# Substitutions in a minibinder against a DUF982 protein

The target is a DUF982 domain-containing protein from Rhodobacterales.

Target sequence: MSIVSRTDAMVECALELLLHDAGPKMDVVKILVNRWPEATGLQLMVALIGAANAIEQVYAVGSPARLDADRAIRRAVLLSLDLYALESRGISPARGRDLLAFWGEEASEAGSDSP

Starting minibinder: MDERFEEIKELVERGEDEEKAVDLLIDYLIYRAAREYREEEFREFVGLSLEELEEILRRAFRPYARRRR

The two are predicted to dock like this:
């Protein structure tokens, strides 16, 4: 019997990524969707917000880690724009694989049909 | 500790009452986004007012509860 849901696992993953500043441009959401391509946009939002909440439960106001919680919120705002774009194209509910395809399509538009 | 988040998480996991989960999530996100919007650089990067952002969110997520036909 599992006591850890997929949502809990995603929150924990986002939390670890946010607190481990492993690179200047790590995108937590791209890592999440590669691990859970079937996750919905709503589940991805819960992961980001849950990670922000977890940081705030552990770290006091003024701690540098609170900036990581803020970063999670900013990323959720930006994710909502992508989800809206997918909804406007008739993809609903959007899933992680849809986001990957959407981001790949944007790169292709900029460079034409590259190999 | 944060019972609002736990309620949102449970609703999303069960797939029940996704409209309520979305409403609660949007309220929380707009509240937190307002704090981030104090920084002009972020606000300009997003390019939307908080009112426009809320509308975007409501449109992006509202069909979840109604499109299972």
């Amino acid at each position: 019997m599992s006591i850890v849901s997929r949502t809990d696992a995603m929150v924990e993953c986002a939390l670890e990524l946010l607190l481990h500043d492993a690179g200047p441009k790590m995108d937590v959401v791209k890592i999440l969707v590669n691990r859970w391509p079937e996750a919905t946009g709503l589940q991805l939002m819960v992961a980001l917000i849950g990670a922000a909440n977890a940081i705030e439960q552990v770290y006091a106001v003024g701690s540098p880690a609170r900036l990581d919680a803020d970063r999670a919120i900013r990323r959720a705002v930006l994710l909502s724009l992508d989800l809206y774009a997918l909804e406007s194209r008739g993809i609903s509910p959007a899933r992680g694989r849809d986001l990957l395809a959407f981001w790949g399509e944007e790169a292709s538009e900029a460079g034409s049909d590259s190999p | 500790m944060d019972e609002r988040f736990e309620e949102i998480k449970e609703l999303v996991e069960r797939g029940e009452d996704e409209e309520k989960a979305v409403d609660l999530l949007i309220d929380y996100l707009i509240y937190r986004a307002a704090r981030e919007y104090r920084e002009e650089e972020f606000r300009e990067f997003v390019g939307l007012s908080l009112e426009e952002l809320e509308e975007i969110l409501r449109r992006a997520f509202r069909p979840y509860a109604r499109r299972r036909r």

All structures and effects described here were predicted by computation, and none was measured.

## Variant 1: Leu29Arg and Leu57Ala

With Leu29Arg and Leu57Ala, the binder was predicted to bind much more weakly than the starting design, and both were discarded. Leu29 in helix 2 had grazed target Ile73, Ala76 and Val77, while Leu57 in helix 4 had rested against target Ser80. The variant could not be placed reliably. A charge beside nonpolar residues or the loss of leucine's bulk could have been responsible.

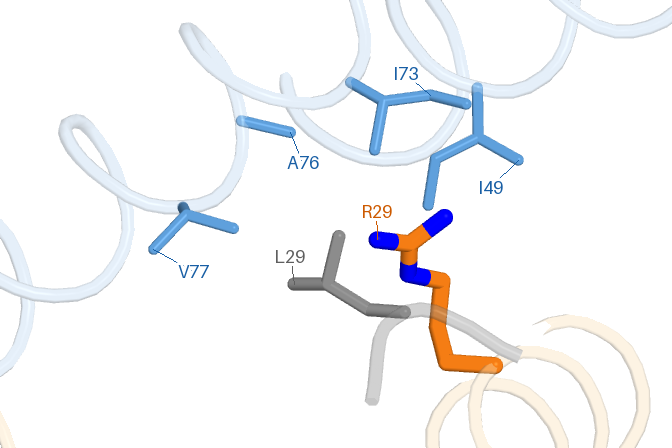
Leu29Arg near target Ile49, Ile73, Ala76 and Val77, with the old side chain gray, the new one orange and target residues blue. In every panel, a dashed line is a polar contact in that particular model; a bond that most other predictions lack is treated as absent in the text.

## Variant 2: Glu18Gln and Leu48Trp

Glu18Gln and Leu48Trp were predicted to be tolerated without benefit, so the starting design was retained. In helix 2, Gln18 brushed target Leu42, where the glutamate had had no lasting partner. The loop residue Trp48 lay more fully against target Leu81 than the leucine had. Extra contact at these apparently peripheral positions seemed to matter little.

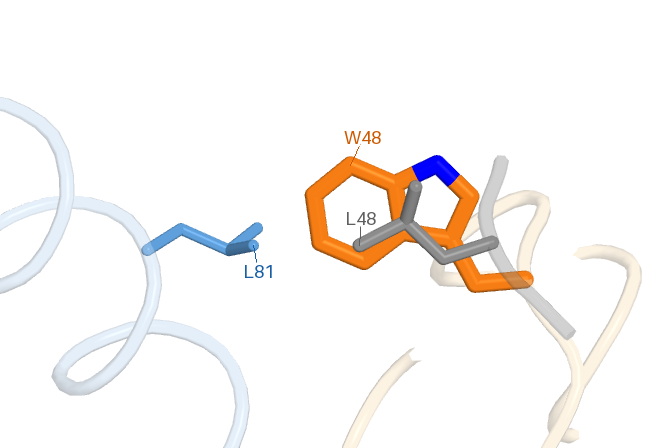
Leu48Trp beside target Leu81.

## Variant 3: Phe61Arg

Phe61Arg was disfavored by the calculation and was dropped. Phe61, in helix 4, had nestled against target Gly41, Leu42 and Leu83. Arginine exchanged those contacts for a salt bridge with target Glu87, and binder Ala60 and Tyr64 lost touch with target Leu83 and Pro93, respectively. The ion pair and gains elsewhere probably could not repay the loss of an aromatic ring from a hydrophobic patch.

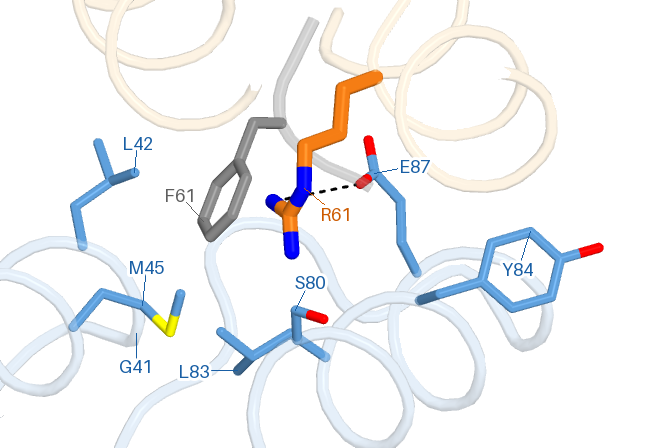
Phe61Arg with target Gly41, Leu42, Met45, Ser80, Leu83, Tyr84 and Glu87.

## Variant 4: Val46Thr and Ile56Val

The variant carrying Val46Thr and Ile56Val was predicted to bind more tightly and became the best design so far. In helix 4, Ile56 had contacted target Tyr84, whereas the smaller valine also reached Ser80 and Leu81. In helix 3, Thr46 only skimmed target Val77 and Leu81, where Val46 had sat firmly on Val77.

Elsewhere, binder Leu29 settled against target Val77, binder Tyr37 hydrogen-bonded to target Asp70, and binder Glu41 paired with target Arg74. The helices may have seated better, though neither substitution could be credited alone.

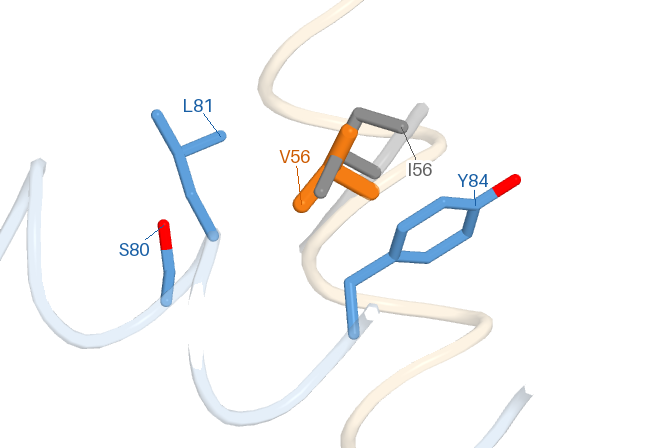
Ile56Val with target Ser80, Leu81 and Tyr84.

## Variant 5: Glu13Asp and Arg32Pro

After Glu13Asp and Arg32Pro, the modelled interface deteriorated sharply, and neither was kept. Arg32 in helix 2 had hydrogen-bonded to target Asn53, formed a salt bridge with Glu56 and leaned on Ile73. Proline did none of this, and it also tends to disrupt helices. In helix 1, Asp13 kept the glutamate's hydrogen bond to target Ser5 and added one to Thr7, making proline the likelier cause.

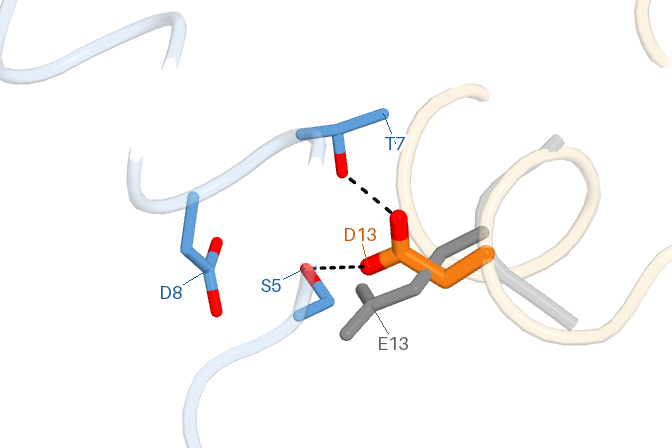
Glu13Asp near target Ser5, Thr7 and Asp8.

## Variant 6: Lys9Tyr, Tyr28Thr and Val56Ile

Combining Lys9Tyr, Tyr28Thr and Val56Ile was predicted to be severely damaging, so the set was rejected. No trustworthy binding arrangement emerged. Lys9 in helix 1 had lain along target Thr7 and Val46 and paired with Asp8, a salt bridge tyrosine cannot make. Tyr28 in helix 2 had covered target Ile49 and hydrogen-bonded to Asn53, probably beyond threonine's reach. Ile56 merely restored the starting residue and seemed a less likely explanation.

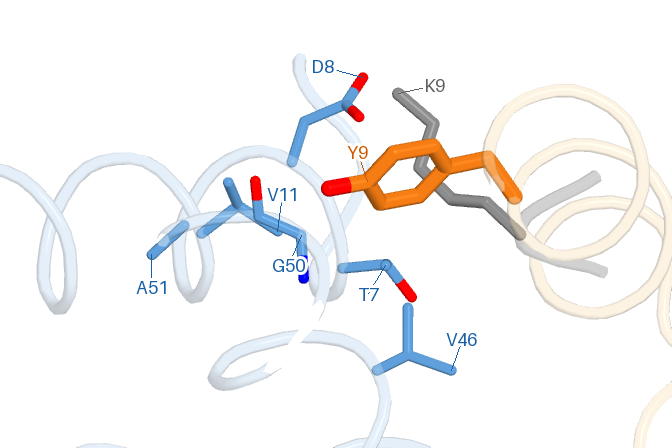
Lys9Tyr with target Thr7, Asp8, Val11, Val46, Gly50 and Ala51.

## Variant 7: Lys9Met, Tyr28Met and Arg35Lys

Lys9Met, Tyr28Met and Arg35Lys gave what was expected to be a far weaker binder and were not carried forward. Met9 still touched target Thr7 and Val46 but could not form the salt bridge with Asp8. Met28 likewise kept target Ile49 but lost the hydrogen bond to Asn53. In helix 2, Lys35 gave up only a glancing contact with target Glu56. Together, the changes suggested that nonpolar contact could not replace the polar pairings.

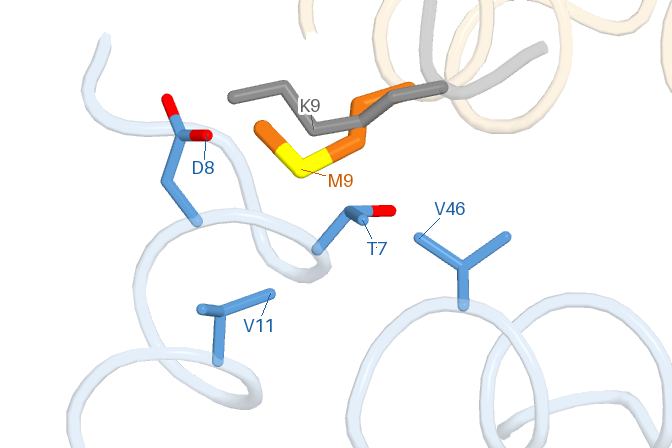
Lys9Met with target Thr7, Asp8, Val11 and Val46.

## Variant 8: Phe61Trp

The calculation strongly disfavored Phe61Trp, and phenylalanine stayed. Tryptophan touched the same target residues, Gly41, Leu42, Met45 and Leu83, so its own contacts did not explain the result. Nearby, however, binder Val56, Ala60 and Pro63 lost their respective contacts with target Ser80, Leu83 and Ser92. The larger ring may have displaced helix 4.

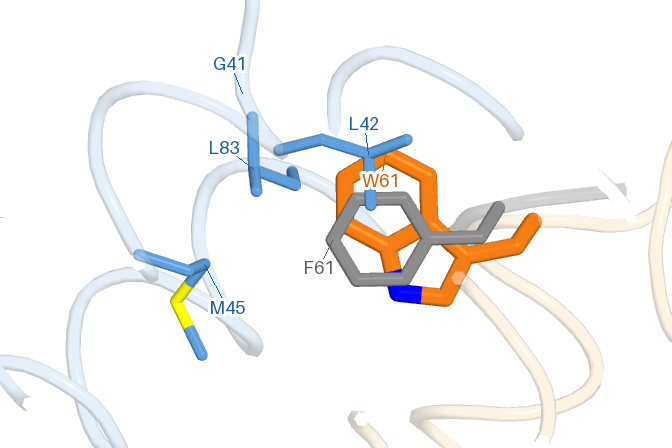
Phe61Trp with target Gly41, Leu42, Met45 and Leu83.

## Variant 9: Phe45Met and Phe61Tyr

Phe45Met with Phe61Tyr was predicted to bind far more weakly, and the pair was set aside. Met45 in helix 3 kept the phenylalanine's contacts with target Arg74, Val77 and Leu78. Tyr61 lost target Gly41 but gained a hydrogen bond to Ser80. Binder Tyr37 and Glu41 also lost their polar links to target Asp70 and Arg74. Either the flexible methionine or the added hydroxyl may have spoiled a close fit.

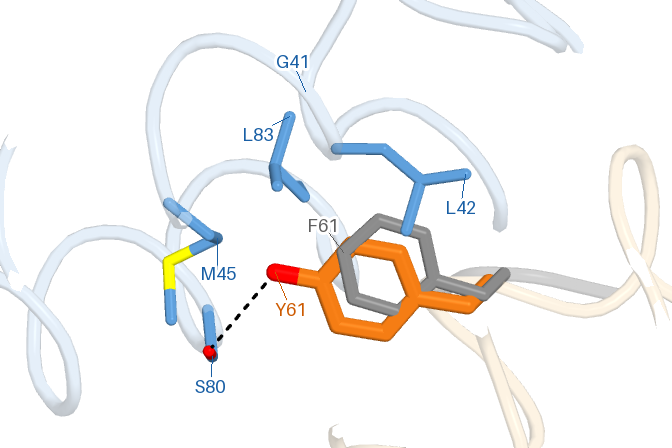
Phe61Tyr with target Gly41, Leu42, Met45, Ser80 and Leu83.

## Variant 10: Glu13Leu, Glu41Trp and Arg62Asn

Glu13Leu, Glu41Trp and Arg62Asn were together predicted to be highly damaging, and none was adopted. The variant's position on the target was uncertain. Glu13 had hydrogen-bonded to target Ser5, while Glu41 in helix 3 and Arg62 in helix 4 had formed salt bridges with target Arg74 and Glu87, respectively. The replacements could not reproduce these pairings, but which loss mattered was unresolved.

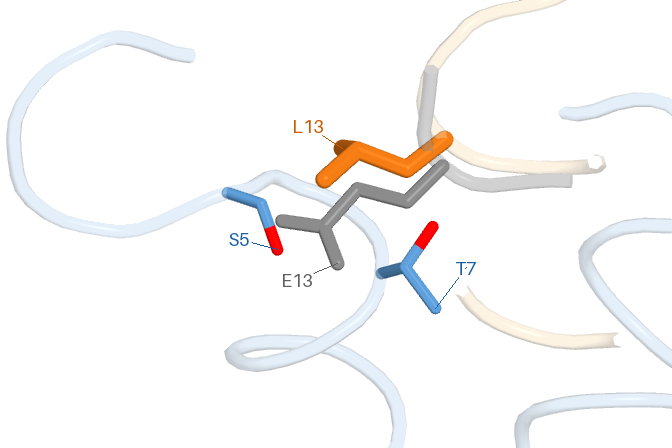
Glu13Leu beside target Ser5 and Thr7.

## Variant 11: Glu36Asp and Glu41Gln

Predicted binding was essentially unchanged by Glu36Asp and Glu41Gln, so the best design so far remained variant 4. Glu36 in helix 2 had sat near the like charges of target Glu56 and Asp70, and the shorter aspartate stayed close only to Glu56. Gln41 lost the salt bridge to target Arg74. Either that bridge was worth little, or reduced repulsion offset its loss.

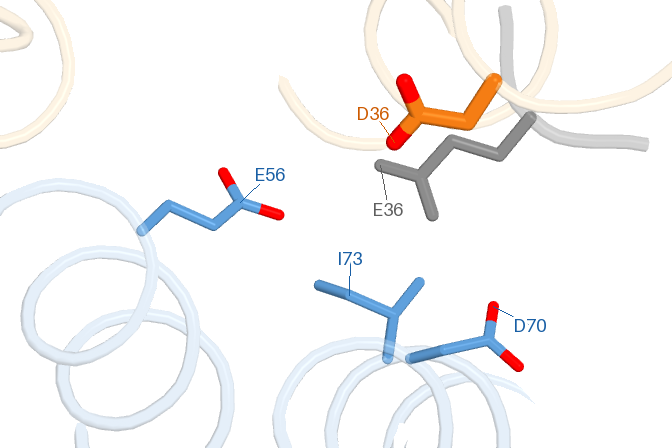
Glu36Asp near target Glu56, Asp70 and Ile73.

## Variant 12: Leu25Lys and Arg32Asp

The binder with Leu25Lys and Arg32Asp was expected to be much weaker and was abandoned. It yielded no dependable model of the complex. Leu25 in helix 2 had rested on target Met45, a nonpolar neighbor poorly suited to lysine. Asp32 put a negative charge where arginine had paired with target Glu56. Either mismatch could plausibly have unsettled the interface.

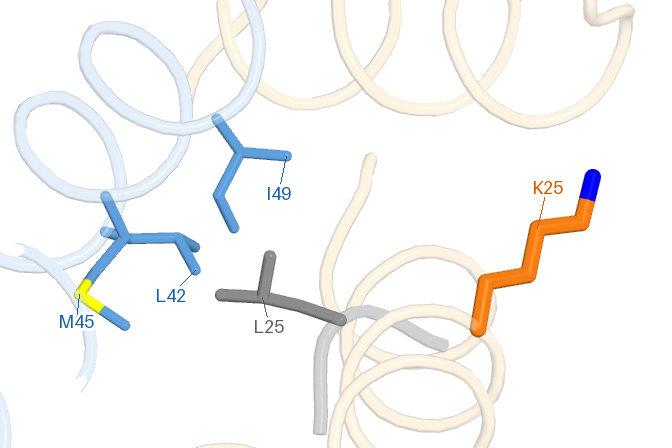
Leu25Lys near target Leu42, Met45 and Ile49, with the variant superimposed on the earlier design's pose.

## Variant 13: Met1Ser, Phe5Tyr and Glu36Arg

Met1Ser, Phe5Tyr and Glu36Arg were predicted to be advantageous as a set, and this variant became the best design so far. In helix 1, Tyr5 preserved the ring's contacts with target Val46, Ile49 and Gly50 and added a hydrogen bond to the Val46 backbone. Arg36 replaced repulsion with a salt bridge to target Asp70, although binder Tyr37 lost its hydrogen bond there. Neither Met1 nor Ser1 engaged the target consistently, so the gain probably came from Tyr5, Arg36 or both.

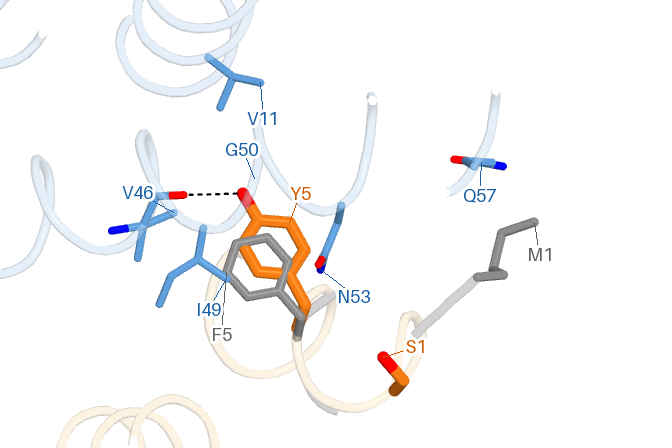
Phe5Tyr and Met1Ser with target Val11, Val46, Ile49, Gly50, Asn53 and Gln57.

## Variant 14: Phe45His

Phe45His was predicted to bind more weakly and was not retained. Histidine stayed against target Arg74 and made a backbone hydrogen bond to it, but lost phenylalanine's contacts with Val77 and Leu78. A smaller, more polar ring probably covered this hydrophobic surface less well.

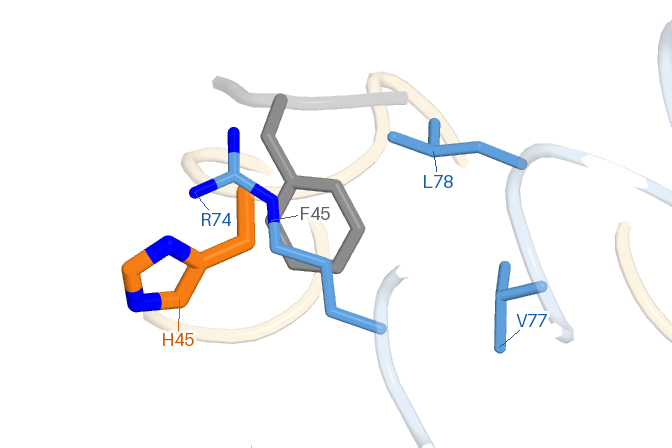
Phe45His with target Arg74, Val77 and Leu78.

## Variant 15: Leu53Tyr

With Leu53Tyr the modelled interface improved, giving a new best design so far. Leu53 in helix 4 had contacted target Val77. Tyrosine kept that contact, extended to Leu81 and hydrogen-bonded to Ser80. Binder Val56 and Leu57 lost contact with that part of the target, while binder Leu29 met target Met45 and Ile49 and binder Thr46 met target Leu81. A nonpolar ring with a polar tip appeared to suit this mixed surface.

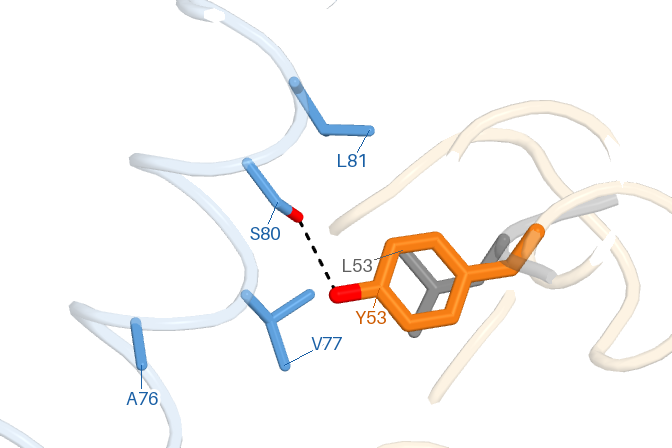
Leu53Tyr with target Ala76, Val77, Ser80 and Leu81.

## Variant 16: Thr46Val

Thr46Val was predicted to be tolerated, with no clear change, and threonine was kept. Both of these similarly shaped side chains lay against target Leu81, so the hydroxyl seemed unimportant. This hinted that Ile56Val had driven the gain in variant 4, although the surrounding sequence had since changed.

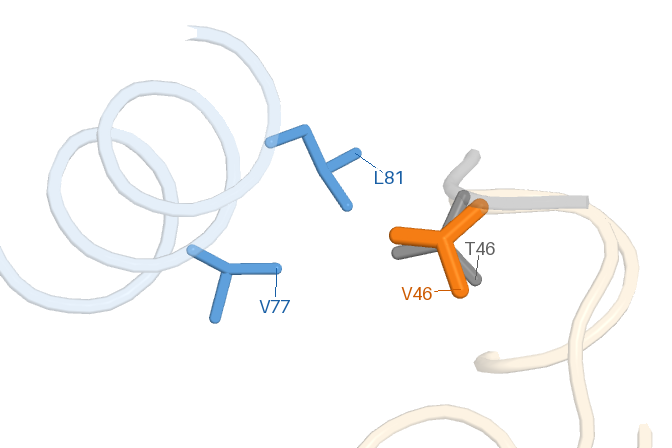
Thr46Val beside target Val77 and Leu81.

## The final design

Variant 15 was the best overall, carrying Met1Ser, Phe5Tyr, Glu36Arg, Val46Thr, Leu53Tyr and Ile56Val. It was predicted to bind much more tightly than the starting design, with a confidently modelled interface.

Final sequence: SDERYEEIKELVERGEDEEKAVDLLIDYLIYRAARRYREEEFREFTGLSLEEYEEVLRRAFRPYARRRR

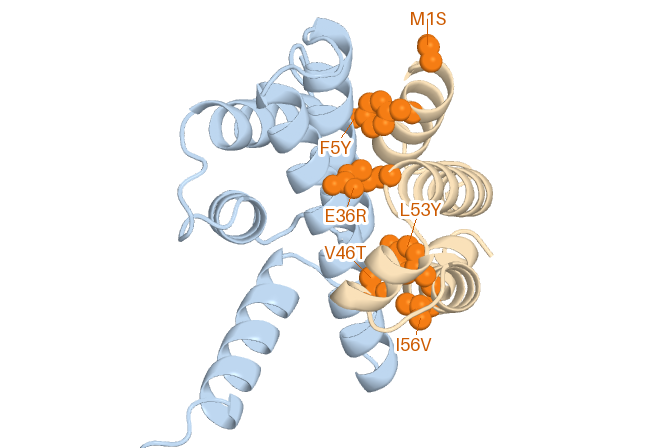
The final complex, with the target pale blue, the binder pale orange and side chains that differ from the start as orange spheres.

## What this target wants from a binder

The predictions favored closely fitted hydrophobic contacts. The clearest evidence, from single substitutions, supported binder Phe61 against target Leu42, Met45 and Leu83; binder Phe45 against target Val77 and Leu78; and binder Tyr53 across target Val77 and Leu81, with a hydrogen bond to Ser80. Binder position 46 accepted threonine or valine.

Grouped substitutions suggested, less certainly, that polar partners mattered too: binder Lys9 for target Asp8, Tyr28 for target Asn53, Arg32 for target Glu56 and Arg36 for target Asp70. Similar evidence favored binder Tyr5 reaching the target Val46 backbone and a compact Val56 beside target Tyr84.

The calculations argued against enlarging or charging binder position 61 and against a polar ring at 45. Charges at 25 or 29, and proline or aspartate at 32, appeared only in strongly disfavored combinations. New hydrogen bonds and salt bridges were predicted to help when the hydrophobic contacts survived, as with Tyr53, but not when they displaced them, as with Arg61 and His45.